# Design review: a nanobody against a DUF2591 protein

The target is a DUF2591 domain-containing protein from Burkholderiales: MKVAELEGALLDYWVARAQEIDGPFARGNYCFIRSGGADVIYSPSGDWARGGPIIEHARIQIVPQDVNHLRWSAYVDEGLKLGAVPVEQYGETPLVAAMRAYVASRFGDNVPDGGI

The starting binder is a 125-residue nanobody: EVQLVESGGGLVQPGGSLRLSCAASGFTVSNGVISWVRQAPGKGLEWIGRIYIIGPTNYNPSLKSLVTISRDNSKNTLYLQMNSLRAEDTATYYCAKDDPYSGGSSYGLGGFAYWGQGTTVTVSS

Predicted complex (target, then binder):
Amino acid sequence: MKVAELEGALLDYWVARAQEIDGPFARGNYCFIRSGGADVIYSPSGDWARGGPIIEHARIQIVPQDVNHLRWSAYVDEGLKLGAVPVEQYGETPLVAAMRAYVASRFGDNVPDGGI
Amino acid sequence: EVQLVESGGGLVQPGGSLRLSCAASGFTVSNGVISWVRQAPGKGLEWIGRIYIIGPTNYNPSLKSLVTISRDNSKNTLYLQMNSLRAEDTATYYCAKDDPYSGGSSYGLGGFAYWGQGTTVTVSS
Repeated sequence: MKVAELEGALLDYWVARAQEIDGPFARGNYCFIRSGGADVIYSPSGDWARGGPIIEHARIQIVPQDVNHLRWSAYVDEGLKLGAVPVEQYGETPLVAAMRAYVASRFGDNVPDGGI
Repeated sequence: EVQLVESGGGLVQPGGSLRLSCAASGFTVSNGVISWVRQAPGKGLEWIGRIYIIGPTNYNPSLKSLVTISRDNSKNTLYLQMNSLRAEDTATYYCAKDDPYSGGSSYGLGGFAYWGQGTTVTVSS
């Protein structure tokens, strides 16, 4: 499955996998992680409290733009000053673009179809 | 502790081939994103390519036809195969790894938290 097509719970699931969180699962419209003995909603692509720390730690660049009807692009700054090809992703919101870029920085342009 | 140790450098003739190794410890190579980077004498660092967690590779477009990155999970080792070597490929070659939790370690050279010591390749007649 292309990272550029990930959204909602599926995008959030792969962000959890990129963060090496143990045992994420998608159910209905939400991704869940285990925390303190309970399953809690994990929504970094829709919740700045979850996504913001990831942006900060991975130093994700987010740029407003209008490309293919998507209003935001993002990429992870890994080796760019050395001529590395950026892993650029796009999204309707800054968080969606940033979380797709984060997933792509760990897995490339595609993730396994059977990861859920 | 994450450690990377490059080996396999040496003297090679123009047009020759060479395979460099990056032995990893402190993590499993299939669970990290690892790059090859080089530095020619008197020049800046140049990114060669990377391998992602599931195995896809991504290369500097100027080097793509000359290099291949692979790994052997049983040896926890990354490889850089170089072909049709030229004098301009003379450099010290490094493997470098990100830190997925890059809180305090995002300040490494070029955004890489962990570097090996390098292995030197000389392409000369």

The site includes the target's hydrophobic stretch from Leu82 to Val85, its charged Glu78 and Arg106, and a nonpolar patch around Phe107 and Pro112. Numbering is sequential along each chain, with no antibody scheme applied. All structures and outcomes here are computed predictions, untested by experiment.

## 1. Position 33

Changing valine 33 to histidine in CDR1 probably leaves the binder holding the target far less tightly, as modelled. Valine rests against target Arg106, whereas the histidine variant cannot be placed reliably. The larger, polar ring may not fit there. The starting design remains the current lead.

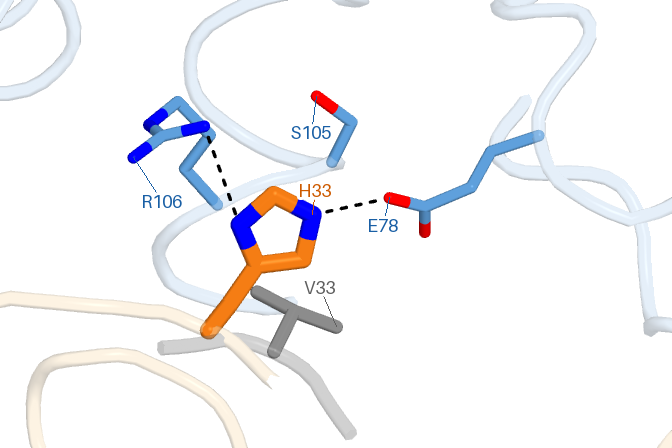
Valine 33 (old, gray) to histidine (new, orange), with target Glu78, Ser105 and Arg106 in blue. Only one of the repeated predictions is pictured each time, with dashes for its possible hydrogen bonds; the description keeps to bonds found in a majority of the models.

## 2. Position 98

With aspartate 98 changed to serine in CDR3, the binder is predicted to perform better than the current lead. Aspartate forms a salt bridge with target Arg106 but lies near the negative target Glu78. Serine hydrogen-bonds to that glutamate instead. Removing the repulsion apparently outweighs losing both the bridge and binder Tyr101's hydrogen bond to target Gln19. The change is kept.

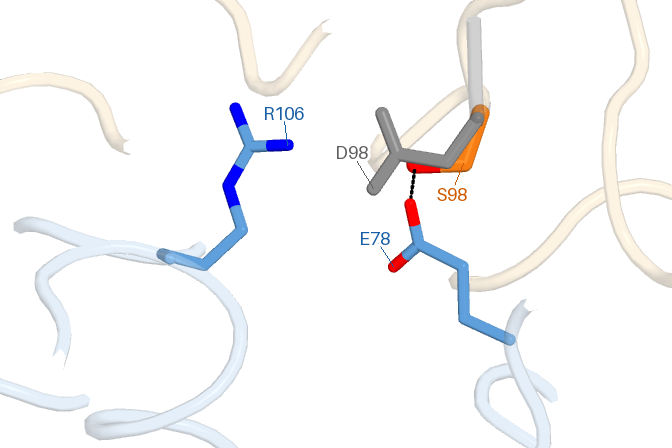
Aspartate 98 to serine, with target Glu78 and Arg106.

## 3. Positions 99 and 110

For aspartate 99 to serine plus glycine 110 to aspartate, both in CDR3, the predicted effect is an increase in binding. Position 99, previously without a stable contact, now grazes target Arg106. Binder Asp110 keeps glycine's backbone hydrogen bond to target Gly79 and adds packing against target Leu82, which binder Phe112 releases. Either change could be responsible, and both carry forward.

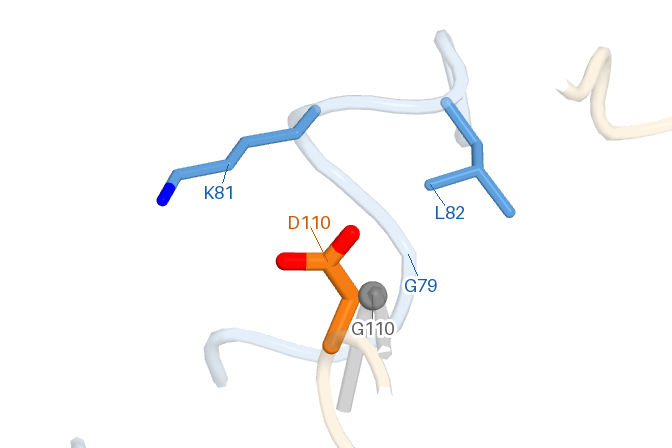
Glycine 110 to aspartate, with target Gly79, Lys81 and Leu82.

## 4. Positions 54 and 107

Isoleucine 54 to tryptophan in CDR2, with tyrosine 107 to glycine in CDR3, weakens predicted binding. Tryptophan retains target Phe107 and Pro112 but loses Val111, while binder position 107 only brushes target His57 either way. A bulky ring or a more flexible loop could explain the setback, despite new hydrogen bonds from the CDR3 backbone to that histidine.

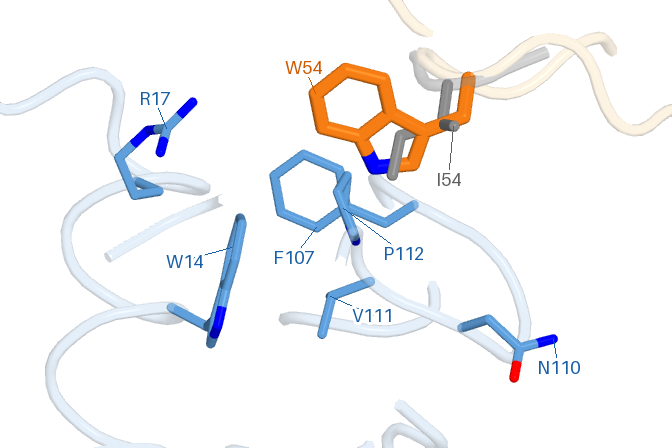
Isoleucine 54 to tryptophan, with target Trp14, Phe107, Val111 and Pro112.

## 5. Position 98

The serine 98 to tyrosine variant looks, in prediction, like a far worse binder than the current lead. Packing replaces the hydrogen bond to target Glu78, and binder Pro100 loses its backbone bonds to target Gln19 and Tyr102. The ring seems too large to leave CDR3 undisturbed.

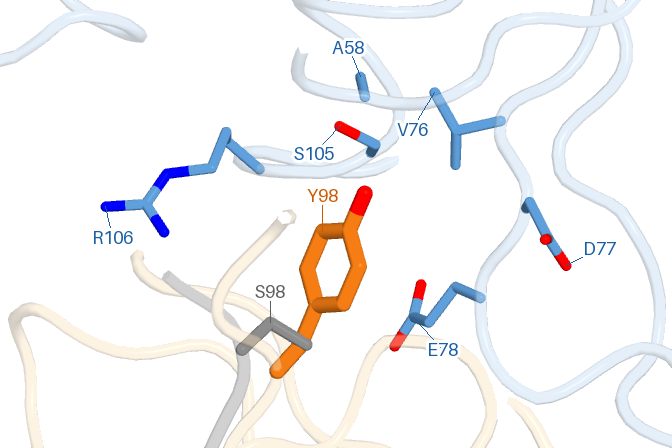
Serine 98 to tyrosine, with target Val76, Glu78 and Arg106.

## 6. Positions 52 and 107

With tyrosine 52 changed to lysine and tyrosine 107 to glutamine, one would expect much weaker binding than from the current lead. In CDR2, Tyr52 lies along target Ser105 to Gly108; lysine finds no lasting partner, perhaps repelled by target Arg106. The binder shifts, its Arg50 and Ser98 lose their bonds to target Glu78, and its position 107 moves from skimming target His57 to skimming Lys81, Gly83 and Ala84.

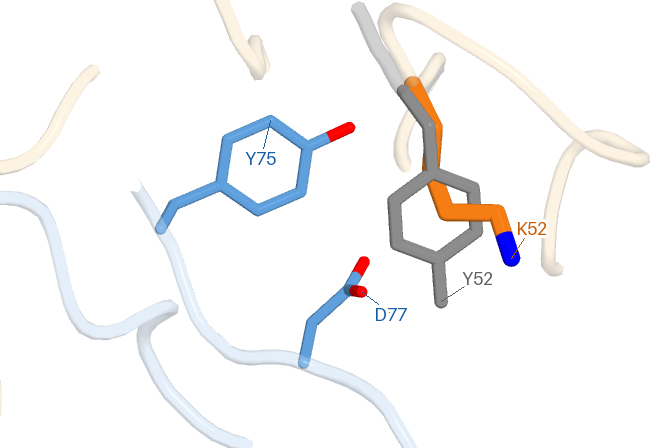
Tyrosine 52 to lysine, with target Tyr75 and Asp77 and the old binder overlaid on the new pose.

## 7. Positions 100 and 101

Proline 100 to tyrosine with tyrosine 101 to serine, both in CDR3, probably loosens binding, as modelled. The new tyrosine packs against target Ala58, Val76, Tyr102, Ser105 and Arg106, but proline's backbone bonds to target Gln19 and Tyr102 disappear. Serine also gives up packing on target His57. The added packing apparently cannot offset these losses.

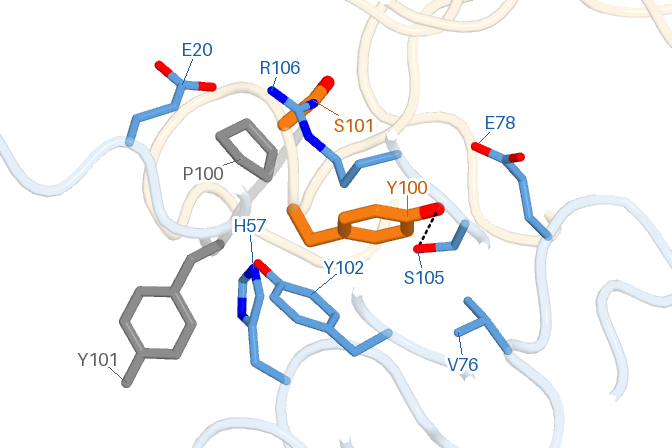
Proline 100 to tyrosine and tyrosine 101 to serine, with target Glu20, His57 and Tyr102.

## 8. Positions 33 and 111

The form combining valine 33 to isoleucine with glycine 111 to proline is predicted to perform far worse than the current lead. Isoleucine still meets target Arg106, and proline presses on target Glu78, which glycine hardly reaches. The binder shifts, however, losing the Ser98 hydrogen bond and Val37's contact with target Leu82. Added bulk or a constrained CDR3 backbone may be responsible.

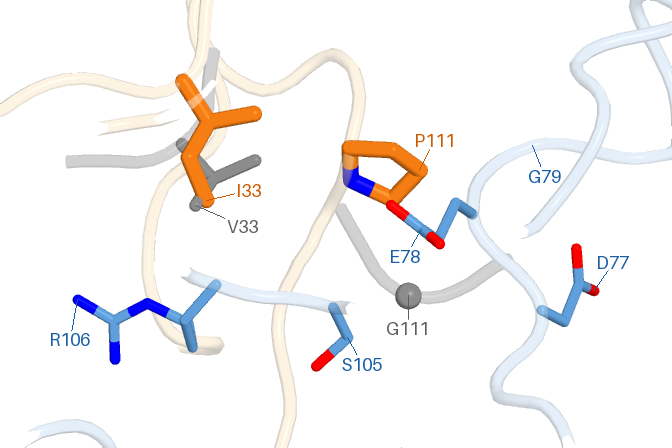
Valine 33 to isoleucine and glycine 111 to proline, with target Asp77, Glu78 and Arg106.

## 9. Positions 53 and 101

For isoleucine 53 to threonine plus tyrosine 101 to leucine, the computed effect is a large decrease in binding. In CDR2, threonine adds a hydrogen bond to the target Arg106 backbone but sacrifices packing on that residue and target Phe107. Leucine keeps target His57 and adds Gln19, while binder Pro100 loses its backbone bonds. Either loss may matter.

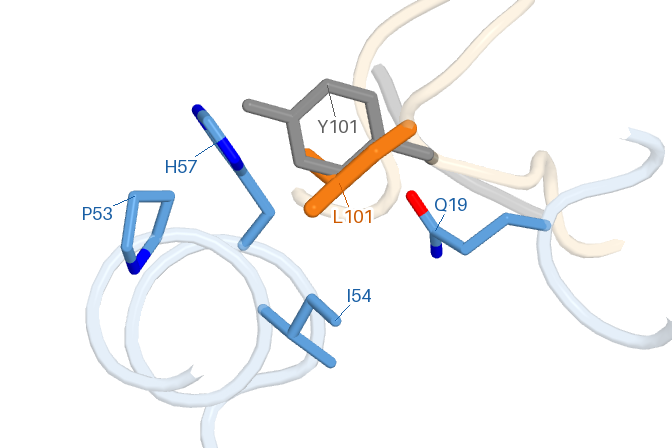
Tyrosine 101 to leucine, with target Gln19, Pro53, Ile54 and His57.

## 10. Positions 54 and 103

Isoleucine 54 to methionine, with glycine 103 to serine in CDR3, strengthens predicted binding. Methionine keeps target Phe107 and Pro112 and exchanges Val111 for Trp14, plausibly because its flexible chain adapts to the aromatic patch. Position 103 stays in marginal contact with target His57. Neither change is tested alone, and both enter the current lead.

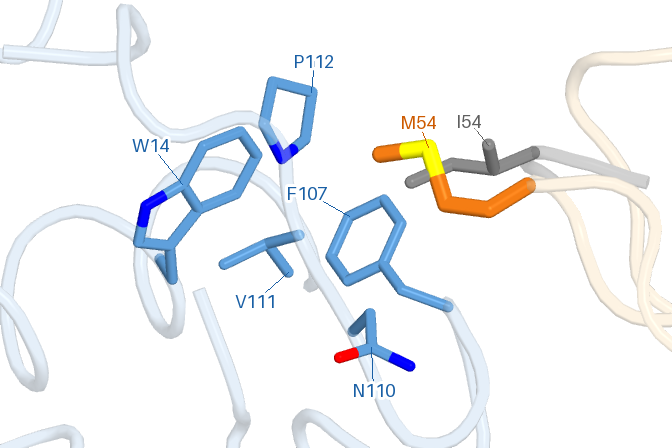
Isoleucine 54 to methionine, with target Trp14, Phe107, Val111 and Pro112.

## 11. Positions 98 and 111

The variant with serine 98 to aspartate and glycine 111 to alanine looks, as modelled, much worse than the current lead. Aspartate regains its bridge to target Arg106 but again faces the like charge of target Glu78. Alanine, like glycine, makes little contact, and binder Ser99 and Pro100 lose backbone bonds. Renewed repulsion fits variant 2, though alanine may contribute.

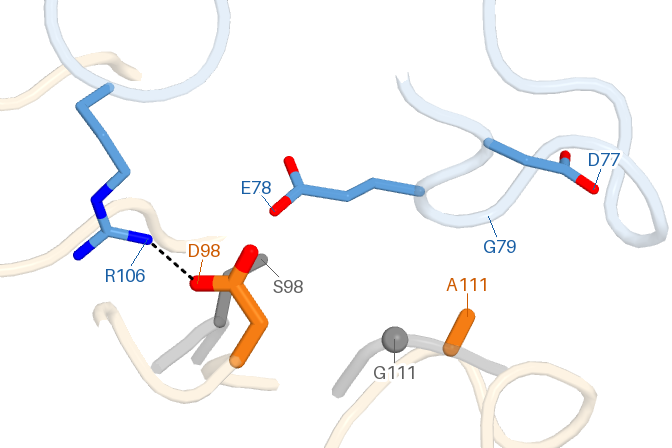
Serine 98 to aspartate and glycine 111 to alanine, with target Glu78, Gly79 and Arg106.

## 12. Positions 107 and 112

After changing tyrosine 107 to serine and phenylalanine 112 to leucine, one would expect far weaker binding. In the current lead, Tyr107 now packs against target Arg59 and hydrogen-bonds to target Asp77; serine, presumably too short, does neither. Leucine retains target Glu78 but loses Gly79. Binder Asp110 also ends up near the negative target Asp77, a possible further cost.

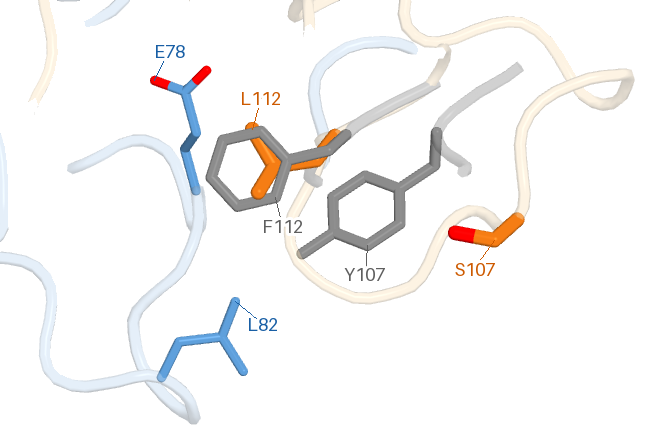
Tyrosine 107 to serine and phenylalanine 112 to leucine, with target Glu78 and Leu82 and the old binder overlaid on the new pose.

## 13. Positions 33 and 102

Valine 33 to alanine with serine 102 to glycine probably leaves binding less tight, by prediction. Alanine still meets target Arg106, while glycine drops faint CDR3 contacts with target Gln19 and His57. Binder Trp47 and Arg50 also release target Val85, which the local contacts do not readily explain.

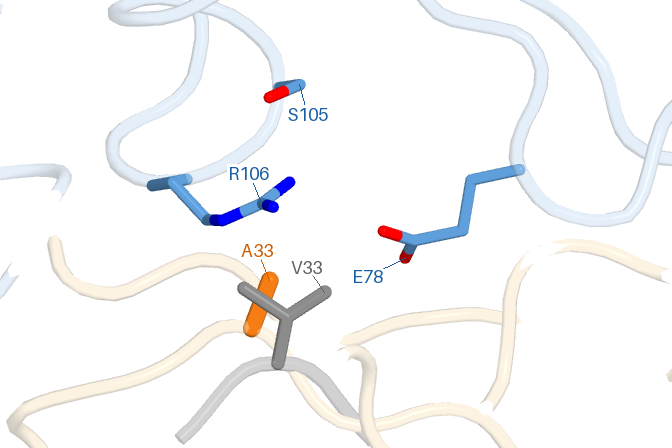
Valine 33 to alanine, with target Glu78, Ser105 and Arg106.

## 14. Position 53

The isoleucine 53 to methionine form is predicted to perform worse than the current lead. Contacts with target Arg106 and Phe107 persist, but hydrogen bonds disappear from binder Arg50 to the target Glu78 backbone and from binder Tyr107 to target Asp77. Branching and hydrophobicity together may help isoleucine seat the binder.

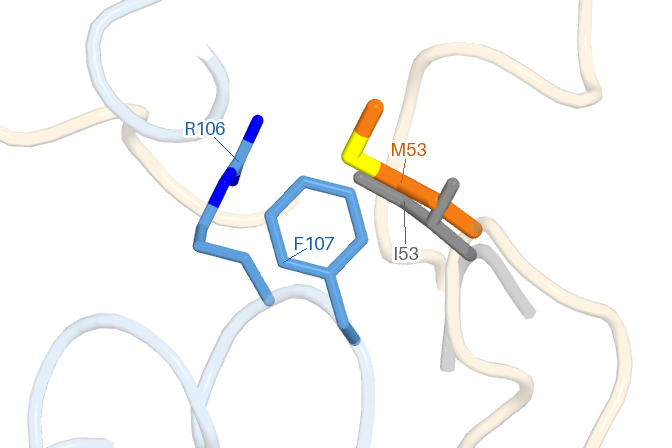
Isoleucine 53 to methionine, with target Arg106 and Phe107.

## 15. Positions 54 and 107

For methionine 54 to alanine plus tyrosine 107 to serine, predicted binding decreases sharply. Alanine loses target Trp14 and scarcely reaches Phe107 and Pro112. Serine trades target Arg59 and Asp77 for His57. Both side chains seem too short to maintain the old contacts, though their costs cannot be separated.

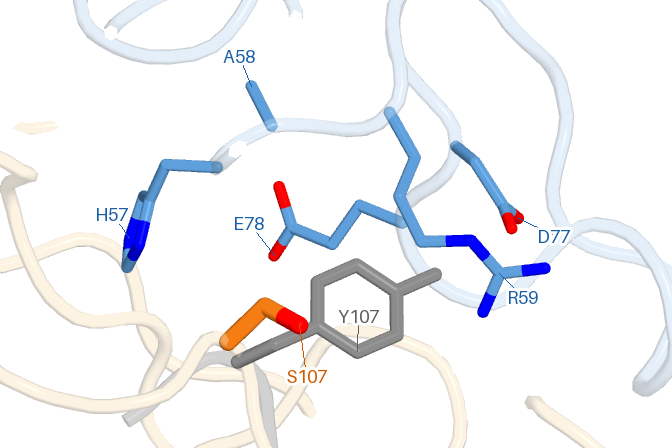
Tyrosine 107 to serine, with target His57, Arg59 and Asp77.

## 16. Positions 50 and 100

Arginine 50 to leucine in CDR2, with proline 100 to arginine, greatly weakens predicted binding. The binder loses Arg50's salt bridge to target Glu78 and its bonds to the target backbone at Glu78 and Val85. Proline's contacts with target Gln19, Glu20 and Tyr102 also vanish. Neither replacement makes a stable contact, suggesting that positive charge needs precise placement.

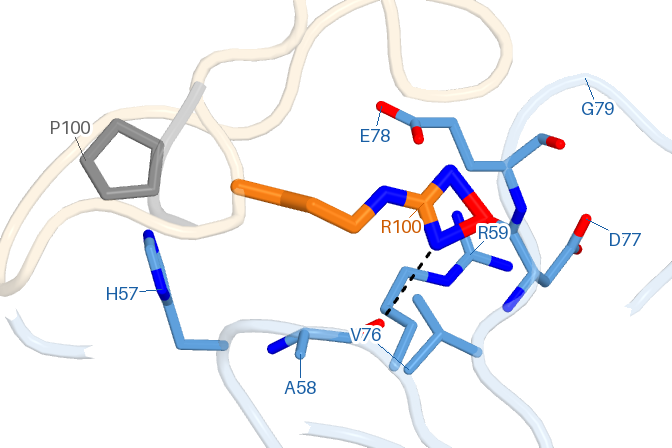
Proline 100 to arginine, with target His57, Asp77 and Glu78 and the old binder overlaid on the new pose.

## The resulting design and what the target favors

Variant 10 is the best overall, predicted to bind far better than the start. It carries Met54, Ser98, Ser99, Ser103 and Asp110: EVQLVESGGGLVQPGGSLRLSCAASGFTVSNGVISWVRQAPGKGLEWIGRIYIMGPTNYNPSLKSLVTISRDNSKNTLYLQMNSLRAEDTATYYCAKSSPYSSGSSYGLDGFAYWGQGTTVTVSS

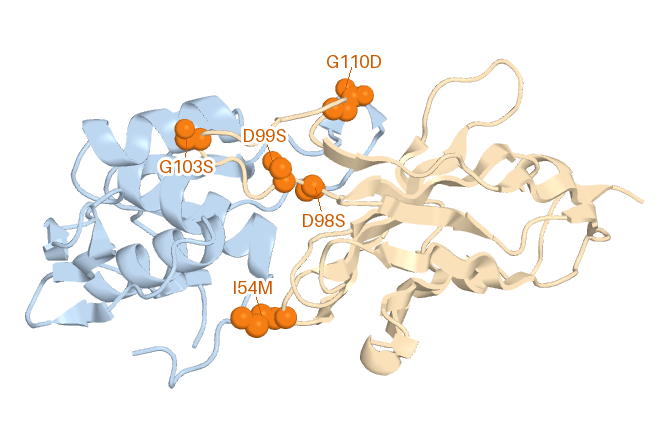
The final complex, with the target pale blue, the binder pale orange and changed side chains as orange spheres.

The predictions favor a hydrophobic binder surface against target Leu82 to Val85, supplied by framework residues Val37, Leu45, Trp47 and Pro61, none of which is varied here. Around target Arg106 and Phe107, they favor a binder with compact valine at 33, aromatic tyrosine at 52, branched, nonpolar isoleucine at 53 and flexible methionine at 54.

Near target Glu78, they favor positive binder Arg50 and a small, neutral hydrogen-bond donor at 98, where serine is the only improvement isolated by a single change. Elsewhere in CDR3, they favor Pro100 with its backbone bonds, aromatic rings at 101, 107 and 112, and glycine at 111, although this evidence comes from paired changes.

The predictions argue against histidine at 33, negative charge or bulk at 98, shortening the side chains at 54 and 107, and gaining packing at the expense of CDR3's hydrogen bonds.